Engineer: What is the starting design, and how does it sit?

Analyst: It is a 76-residue minibinder against a bacterial 2'-5' RNA ligase family protein. All structures and outcomes here are model predictions, not experimental results.

Engineer: The target sequence is MTSSTEAPLLVTAELEPEAFARLDGLRRRYFPPERNVIPAHVSLFHHLPASEQDAVEAALEVVSERPAPTLRFTKLRSLGRGMAVDVEAPGLSPVHRELSRAFAEWLTPQDRQPFRPHVTLMNKAAVEEAKAALEELSADWSAFDSHAPALLLWRYLGGPWEPVRRFPFTGRAG

The starting binder is SEEEKKLEEMVKDFILAYESYLEMRKFYKEITGKPGSPVLDEEFKMLNEYMEKLIKKAKELGRDDLVKELEELKKQ

Here is the predicted structure of the unmutated complex.
């Protein structure tokens, strides 16, 4: 059992219930069940130091003081052994940028990559299974709109994630 | 109807997501010894609110079969 005090932290954008049900349901349909151990998510940061949790939480409190960003789930794309849906989220870009500045000293190379939000629907399958699944889903796929009600902080436990704290977006739109 | 077919797909997806979420809560309890967390409780609340919207829509469309399926899921 992994000690939670040393496990790295992750940040995701929360999916509102309708989008979550759709995307997480697709993960349950397509993701190999023994590898599908986390909910559908849009990652912002994959590896932040546990020792800096208070600073991470403080930054999340600050950036969440704004209207909930819209999300547009656009095109499906191949991951080779899986598939993902791309997300267009212009309102999430400044959130990610501000957090990147706050976390600059701690960012891993992965988290310094350009922000390209997405939801992984399937991964670690056989290539032929992934190709067939992508073709099947693409036949009736349509882009759809949603929003991110909150940012979520998690702890990585070696496979599953431990939920740490929810930071709802609380800003006034008008 | 097209509206009914859309609802059927939404309910199917929701059932799968809801069951996966219940499994995640069981896993959390097994690993930590805690019955839940503030994050998981809020996510569950939001999912249940959405379930009620699906039930309402199913009733509006006369789909008592879907209402029953969702009501049974709620009992878990």
């Amino acid at each position: 059992m992994t000690s939670s005090t040393e496990a790295p932290l992750l940040v995701t954008a929360e999916l509102e219930p309708e989008a979550f049900a759709r995307l997480d349901g697709l993960r349950r349909r397509y993701f190999p069940p023994e590898r599908n151990v986390i909910p559908a998510h849009v990652s912002l940061f994959h590896h932040l130091p546990a020792s800096e949790q208070d600073a991470v939480e403080a930054a999340l409190e600050v950036v969440s003081e704004r209207p909930a960003p819209t999300l547009r789930f656009t095109k499906l794309r191949s991951l080779g052994r899986g598939m993902a849906v791309d997300v267009e989220a212009p309102g999430l870009s400044p959130v990610h940028r501000e957090l990147s500045r706050a976390f600059a000293e701690w960012l891993t190379p992965q988290d310094r990559q350009p922000f390209r939000p997405h939801v992984t629907l399937m991964n670690k399958a056989a290539v032929e299974e992934a190709k067939a699944a992508l073709e099947e889903l693409s036949a009736d796929w349509s882009a759809f709109d949603s929003h991110a009600p909150a940012l979520l902080l998690w702890r990585y436990l070696g496979g599953p994630w431990e939920p740490v704290r929810r930071f709802p977006f609380t800003g006034r739109a008008g | 109807s097209e509206e009914e077919k859309k609802l059927e797909e939404m309910v199917k997806d929701f059932i799968l997501a809801y069951e996966s979420y219940l499994e995640m809560r069981k896993f959390y309890k097994e690993i930590t010894g805690k019955p839940g967390s503030p994050v998981l409780d809020e996510e569950f609340k939001m999912l249940n609110e959405y379930m009620e919207k699906l039930i309402k829509k199913a009733k509006e469309l006369g789909r008592d079969d879907l209402v029953k399926e969702l009501e049974e899921l709620k009992k878990q």

Analyst: Two binder helices form the interface. The first runs along the target's Ala21 to Arg29 and reaches its Pro39, Pro160 and Pro163. The second lies against target Glu14 to Ala21 and Pro163 to Arg166.

Engineer: Would you expect glutamate 23 to glutamine, with glutamate 42 to aspartate, to loosen the binder's hold?

Analyst: Yes, the predicted hold loosens. Glu23 forms a salt bridge with target Arg28, and Glu42 rests against target Arg166. The mutations remove one charge and shorten the other's reach, but the mutant has no reliable pose to show which matters.

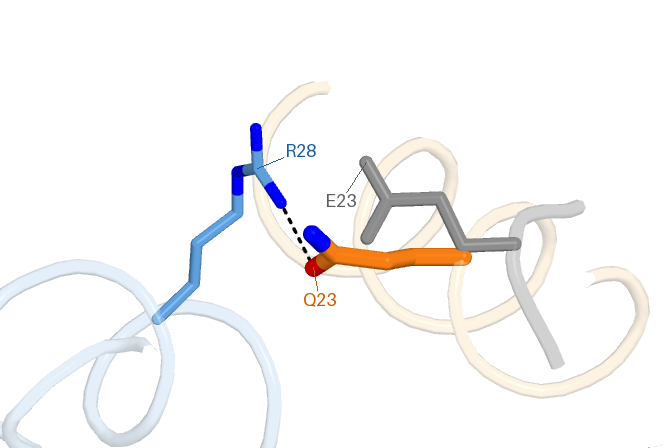
Glutamate 23 to glutamine near Arg28, with the old side chain gray, the new one orange and target residues blue. Only one of the repeated predictions is pictured each time, with dashes for its possible hydrogen bonds; the text goes by what most predictions agree on, which may be fewer bonds.

Engineer: How would binding shift with glutamate 19 to tyrosine and methionine 46 to glutamine?

Analyst: It is predicted to weaken. Glu19 only grazes target Arg28, while Met46 lies against target Glu14 and Pro17. Polar glutamine may suit that proline less, though the mutant's placement is uncertain.

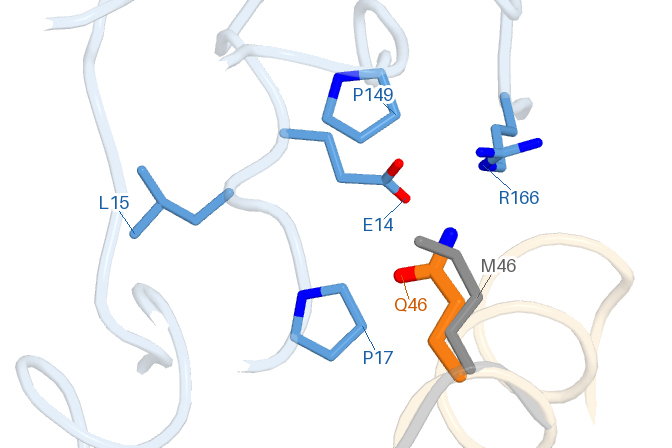
Methionine 46 to glutamine, overlaid on the earlier pose near target Glu14, Pro17 and Arg166.

Engineer: Do tyrosine 28 to phenylalanine and tyrosine 50 to alanine make the association less stable?

Analyst: Yes, in the model. Tyr28 meets target Pro163, and Tyr50 covers target Pro17, Glu18 and Ala21. Losing that covering ring could be costly, but no dependable pose confirms it.

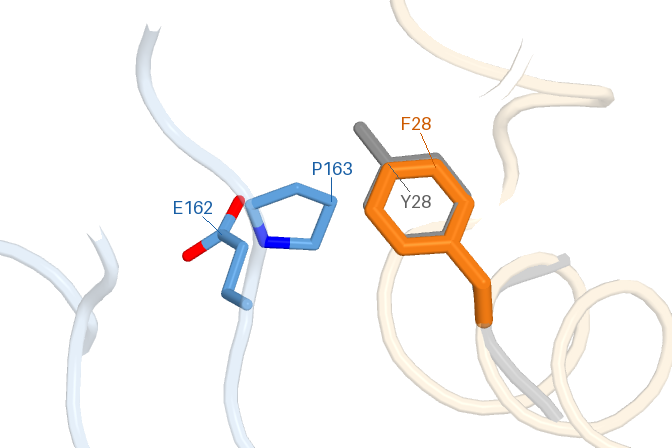
Tyrosine 28 to phenylalanine, overlaid on the earlier pose near target Glu162 and Pro163.

Engineer: Should glutamate 23 to tryptophan and valine 39 to tyrosine go into affinity maturation?

Analyst: No, they are predicted to undermine binding. Tryptophan cannot form the salt bridge to target Arg28, and tyrosine may crowd Val39's place against target Pro163, Arg165 and Arg166. The new contacts are unresolved.

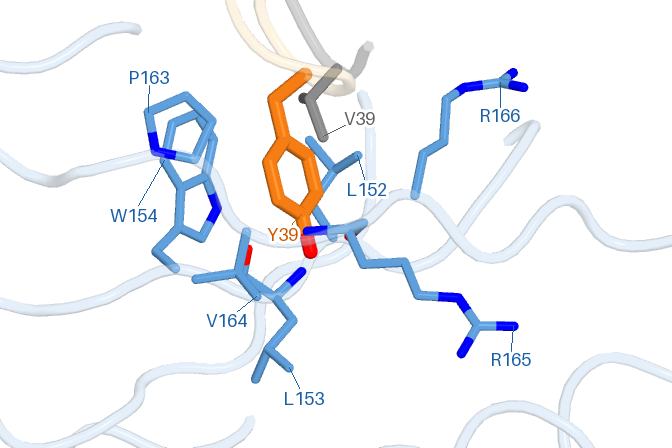
Valine 39 to tyrosine, overlaid on the earlier pose near target Leu152, Pro163 and Arg166.

Engineer: What's the likely effect of valine 39 to alanine with glutamate 42 to tyrosine?

Analyst: A predicted loss in binding, again without a trustworthy pose. Alanine may underfill valine's place, and tyrosine removes a negative charge beside target Arg166.

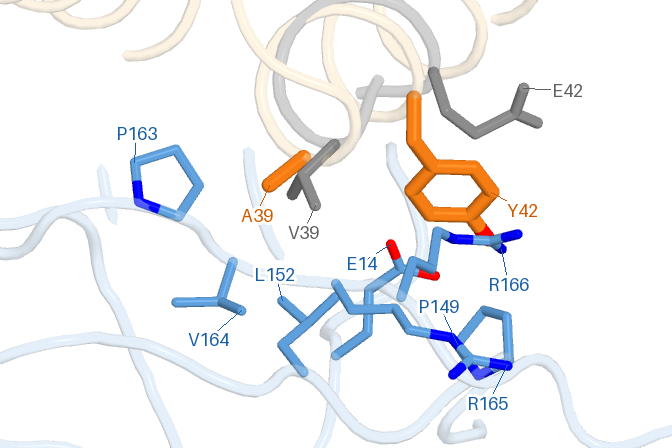
Valine 39 to alanine and glutamate 42 to tyrosine, overlaid on the earlier pose near target Pro163 and Arg166.

Engineer: Would glutamate 19 to aspartate and glutamate 42 to leucine loosen the hold?

Analyst: Yes, the model expects so, and cannot place the mutant with confidence. Asp19 has less reach toward target Arg28, and Leu42 cannot complement target Arg166's charge. The best design so far is still the start.

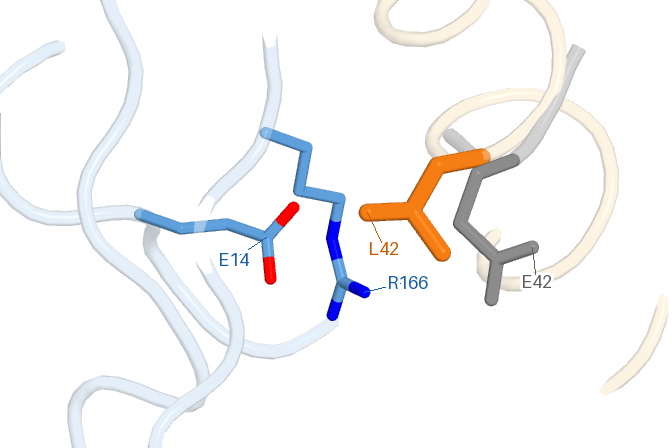
Glutamate 42 to leucine, overlaid on the earlier pose near target Glu14 and Arg166.

Engineer: How would binding shift with proline 38 to glutamate and glutamate 43 to leucine?

Analyst: It is predicted to strengthen greatly. Pro38 has no lasting contact, whereas Glu38 lies against target Arg166 and hydrogen bonds to its backbone. Glu43 sits near the like-charged target Glu14, whereas Leu43 meets target Phe20. Exchanging repulsion for hydrophobic contact plausibly helps, though the mutations share the credit. Binder Ser20 also gains a hydrogen bond to target Arg28. This becomes the best design so far.

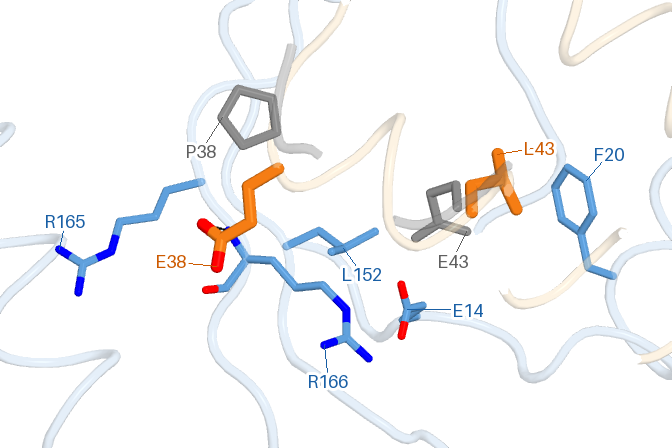
Glutamate 43 to leucine and proline 38 to glutamate near target Glu14, Phe20 and Arg166.

Engineer: Do glutamate 23 to lysine and methionine 46 to lysine destabilize the association?

Analyst: No, predicted stability is about the same. Lys23 gives up the bridge to target Arg28. Lys46 keeps touching target Pro17 and forms a bridge to target Glu14, but approaches the positive Arg166. These effects may cancel, and neither mutation is kept.

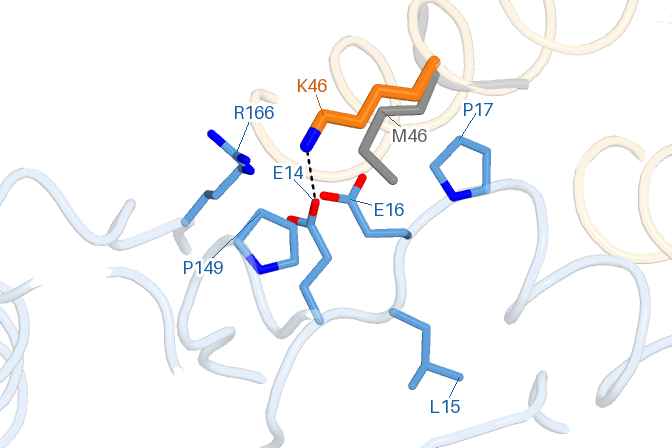
Methionine 46 to lysine near target Glu14, Pro17 and Arg166.

Engineer: Should phenylalanine 14 to aspartate and methionine 46 to arginine go forward?

Analyst: No, they are expected to undermine binding. Asp14 hardly reaches target Ala21, which the ring covers. Arg46 pairs with target Glu14, but trades the target's Pro17 for Pro149 and nears Arg166. Lost nonpolar contact may outweigh the new bridge.

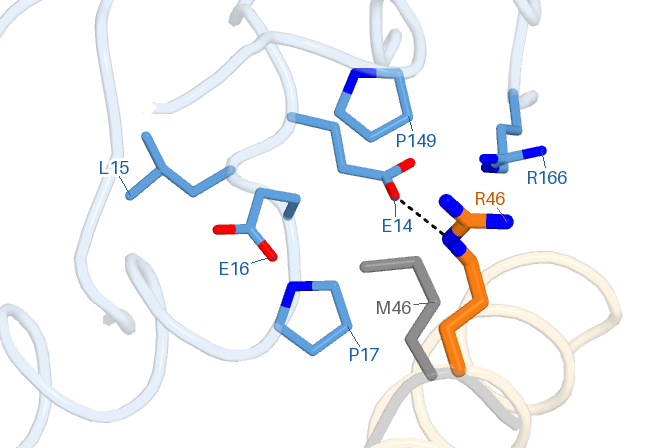
Methionine 46 to arginine near target Glu14, Pro149 and Arg166.

Engineer: What's the likely effect of phenylalanine 27 to glutamate with leucine 40 to alanine?

Analyst: A large predicted loss. Phe27 lies against target Leu157 and Pro160, while glutamate finds no stable partner. Ala40 only brushes target Pro163, where leucine sits snugly. Both mutations strip nonpolar surface, probably leaving this hydrophobic patch poorly covered.

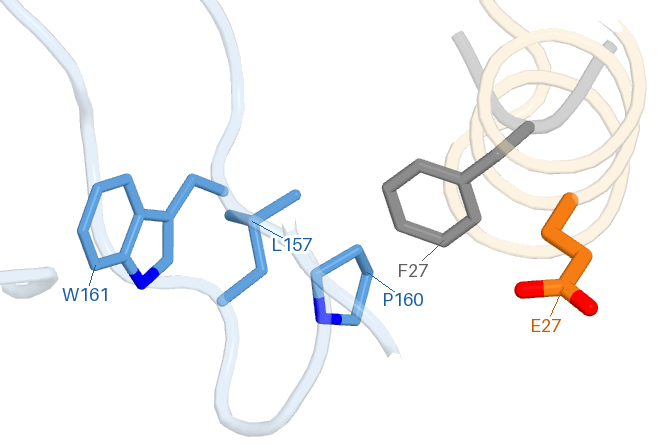
Phenylalanine 27 to glutamate near target Leu157, Pro160 and Trp161.

Engineer: Would glutamate 19 to glutamine and serine 20 to threonine loosen the hold?

Analyst: No, the predicted hold tightens. Gln19 gives up a salt bridge that Glu19 by now makes with target Arg28. Thr20 keeps serine's hydrogen bonds to target Asp24 and Arg28 and also nestles against target Asp24 and Pro39, plausibly through its extra methyl group. Both mutations join the best design so far.

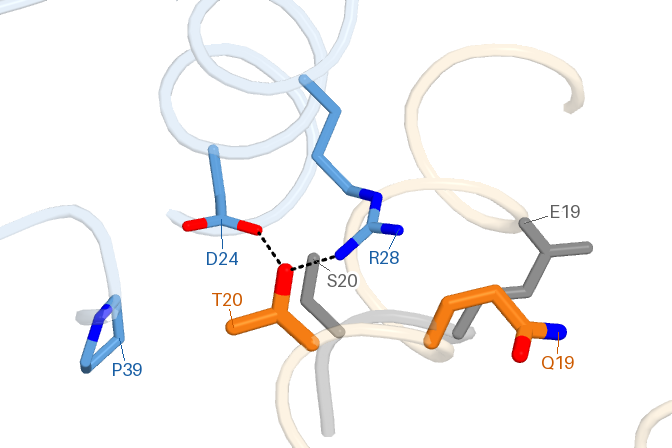
Serine 20 to threonine and glutamate 19 to glutamine near target Asp24, Arg28 and Pro39.

Engineer: How would binding shift with glutamate 23 to leucine and isoleucine 31 to leucine?

Analyst: It would weaken, the model suggests. Leu31 meets target Leu157 and Pro160 more fully than isoleucine does. However, Leu23 cannot bridge to target Arg28, and binder Thr20 loses its hydrogen bond to that arginine too. Together those losses may outweigh the added packing.

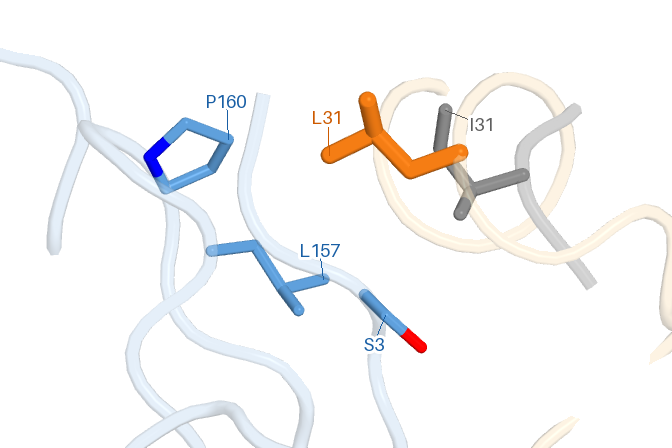
Isoleucine 31 to leucine near target Leu157 and Pro160.

Engineer: Do glutamate 23 to serine and serine 37 to asparagine make the association less stable?

Analyst: No, it is predicted to become more stable. In the binder's loop, Ser37 just skims target Pro163, while Asn37 rests on it and hydrogen bonds to its backbone. Neighboring Glu38 regains its backbone bond to target Arg166. Ser23 drops the bridge to target Arg28, so that bridge appears dispensable here. Both mutations enter the best design so far.

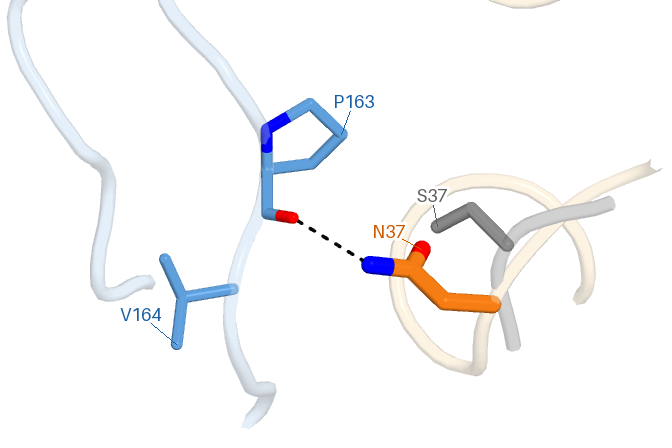
Serine 37 to asparagine near target Pro163 and Val164.

Engineer: Should phenylalanine 14 to histidine and lysine 53 to proline go into maturation?

Analyst: No, they are predicted to undermine binding severely. Histidine keeps little of phenylalanine's contact with target Ala21, and binder Asp13 loses a salt bridge to target Arg29. Position 53 has no persistent target contact either way, but proline could disrupt the second helix.

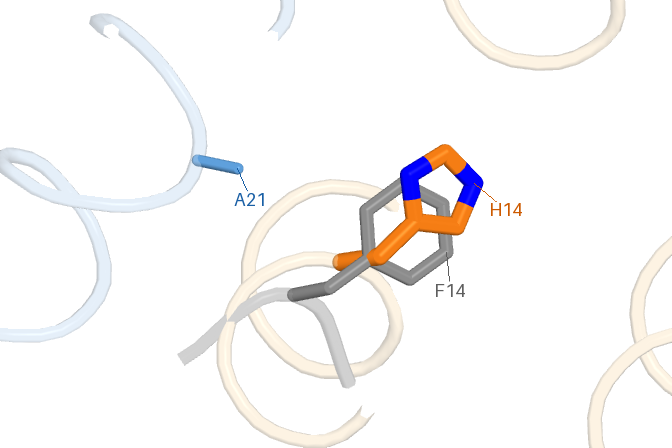
Phenylalanine 14 to histidine near target Ala21.

Engineer: What's the likely effect of glutamate 38 to threonine with leucine 40 to histidine?

Analyst: A large computed loss in binding. Thr38 lets go of target Arg165 and Arg166, including the backbone hydrogen bond, perhaps because it is too short. His40 still meets target Pro163, though it is more polar than leucine.

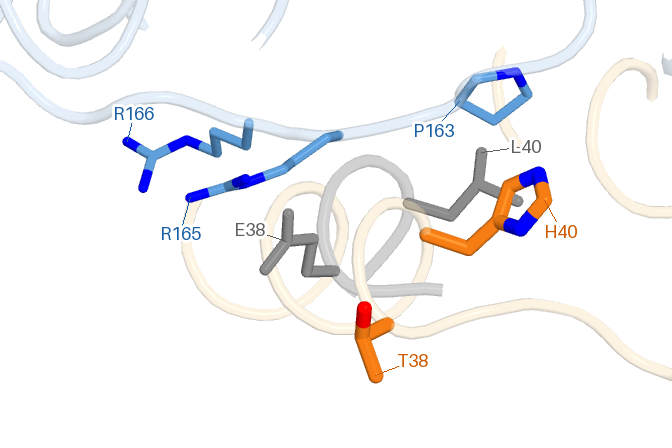
Glutamate 38 to threonine and leucine 40 to histidine near target Pro163, Arg165 and Arg166.

Engineer: Would leucine 43 to tyrosine and lysine 53 to tyrosine loosen the hold?

Analyst: Yes, the predicted hold loosens greatly. Leu43 fits against target Phe20, where tyrosine may be too bulky, while Lys53 stays clear of the target. Without a credible pose, the contacts cannot settle the cause.

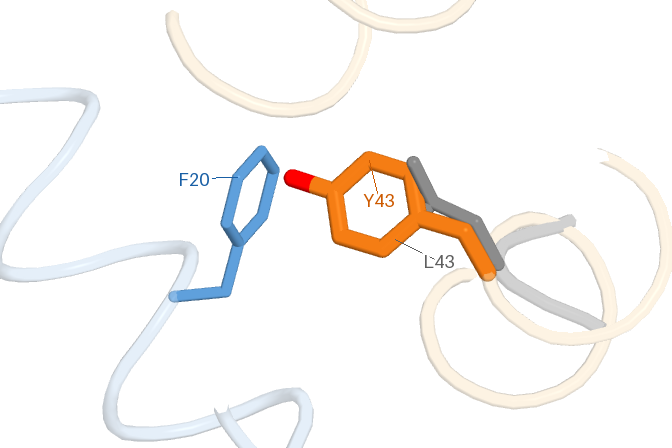
Leucine 43 to tyrosine, overlaid on the earlier pose near target Phe20.

Engineer: How would binding shift with asparagine 37 to glutamate and glutamate 42 to arginine?

Analyst: It is expected to weaken sharply. Glu37 lacks asparagine's donor group and loses both the hydrogen bond and the packing at target Pro163. Arg42 still touches target Arg166, but now sets one positive charge against another. Both could contribute.

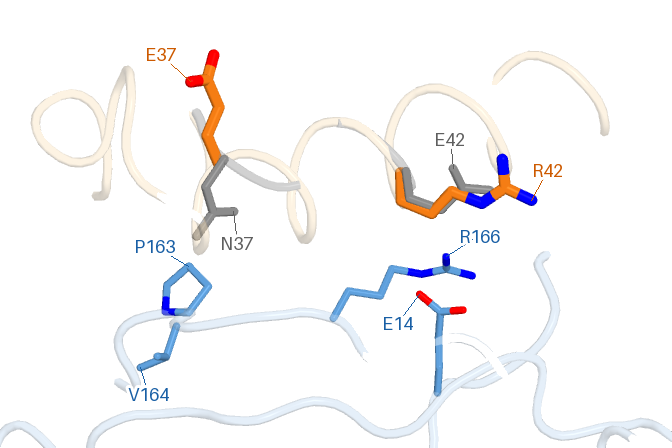
Glutamate 42 to arginine and asparagine 37 to glutamate near target Pro163 and Arg166.

Engineer: Do isoleucine 31 to glycine and glutamate 38 to serine destabilize the association?

Analyst: Yes, greatly, according to the prediction. Gly31 loses isoleucine's contact with target Glu162 and may loosen the first helix. Ser38, like threonine, fails to engage target Arg165 and Arg166.

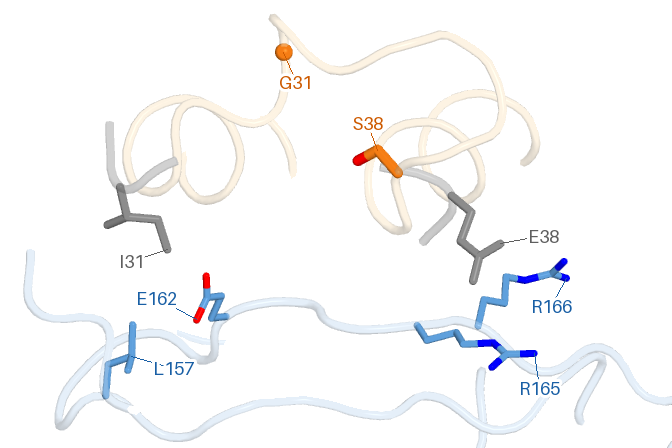
Glutamate 38 to serine and isoleucine 31 to glycine near target Glu162, Arg165 and Arg166.

Engineer: Which design is best overall?

Analyst: The one carrying Gln19, Thr20, Ser23, Asn37, Glu38 and Leu43. Its interface is modelled confidently, and its predicted binding is far better than the start's. Its sequence is SEEEKKLEEMVKDFILAYQTYLSMRKFYKEITGKPGNEVLDELFKMLNEYMEKLIKKAKELGRDDLVKELEELKKQ

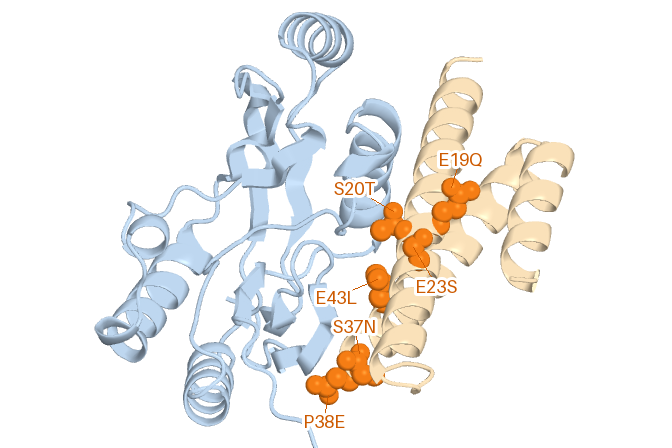
The final complex, with the target pale blue, the binder pale orange and side chains that differ from the start as orange spheres.

Engineer: What does this target want from a binder?

Analyst: Mutations come in pairs, so individual preferences are inferences. The predictions favor nonpolar cover: binder Phe14 on target Ala21, Phe27 on Leu157 and Pro160, Val39 and Leu40 on Pro163, Leu43 on Phe20, and Tyr50 on Pro17. They also favor well-placed polar groups: binder Thr20 bonding to target Asp24 and Arg28, Asn37 and Glu38 reaching the target's backbone at Pro163 and Arg166, and Glu42 beside Arg166.

They disfavor shrinking the nonpolar side chains or making them polar, tyrosine at binder position 39 or 43, short side chains at 38, proline within the second helix, and like charges facing target Glu14 or Arg166. Salt bridges from binder positions 19 and 23 appear expendable when packing and hydrogen bonds improve elsewhere.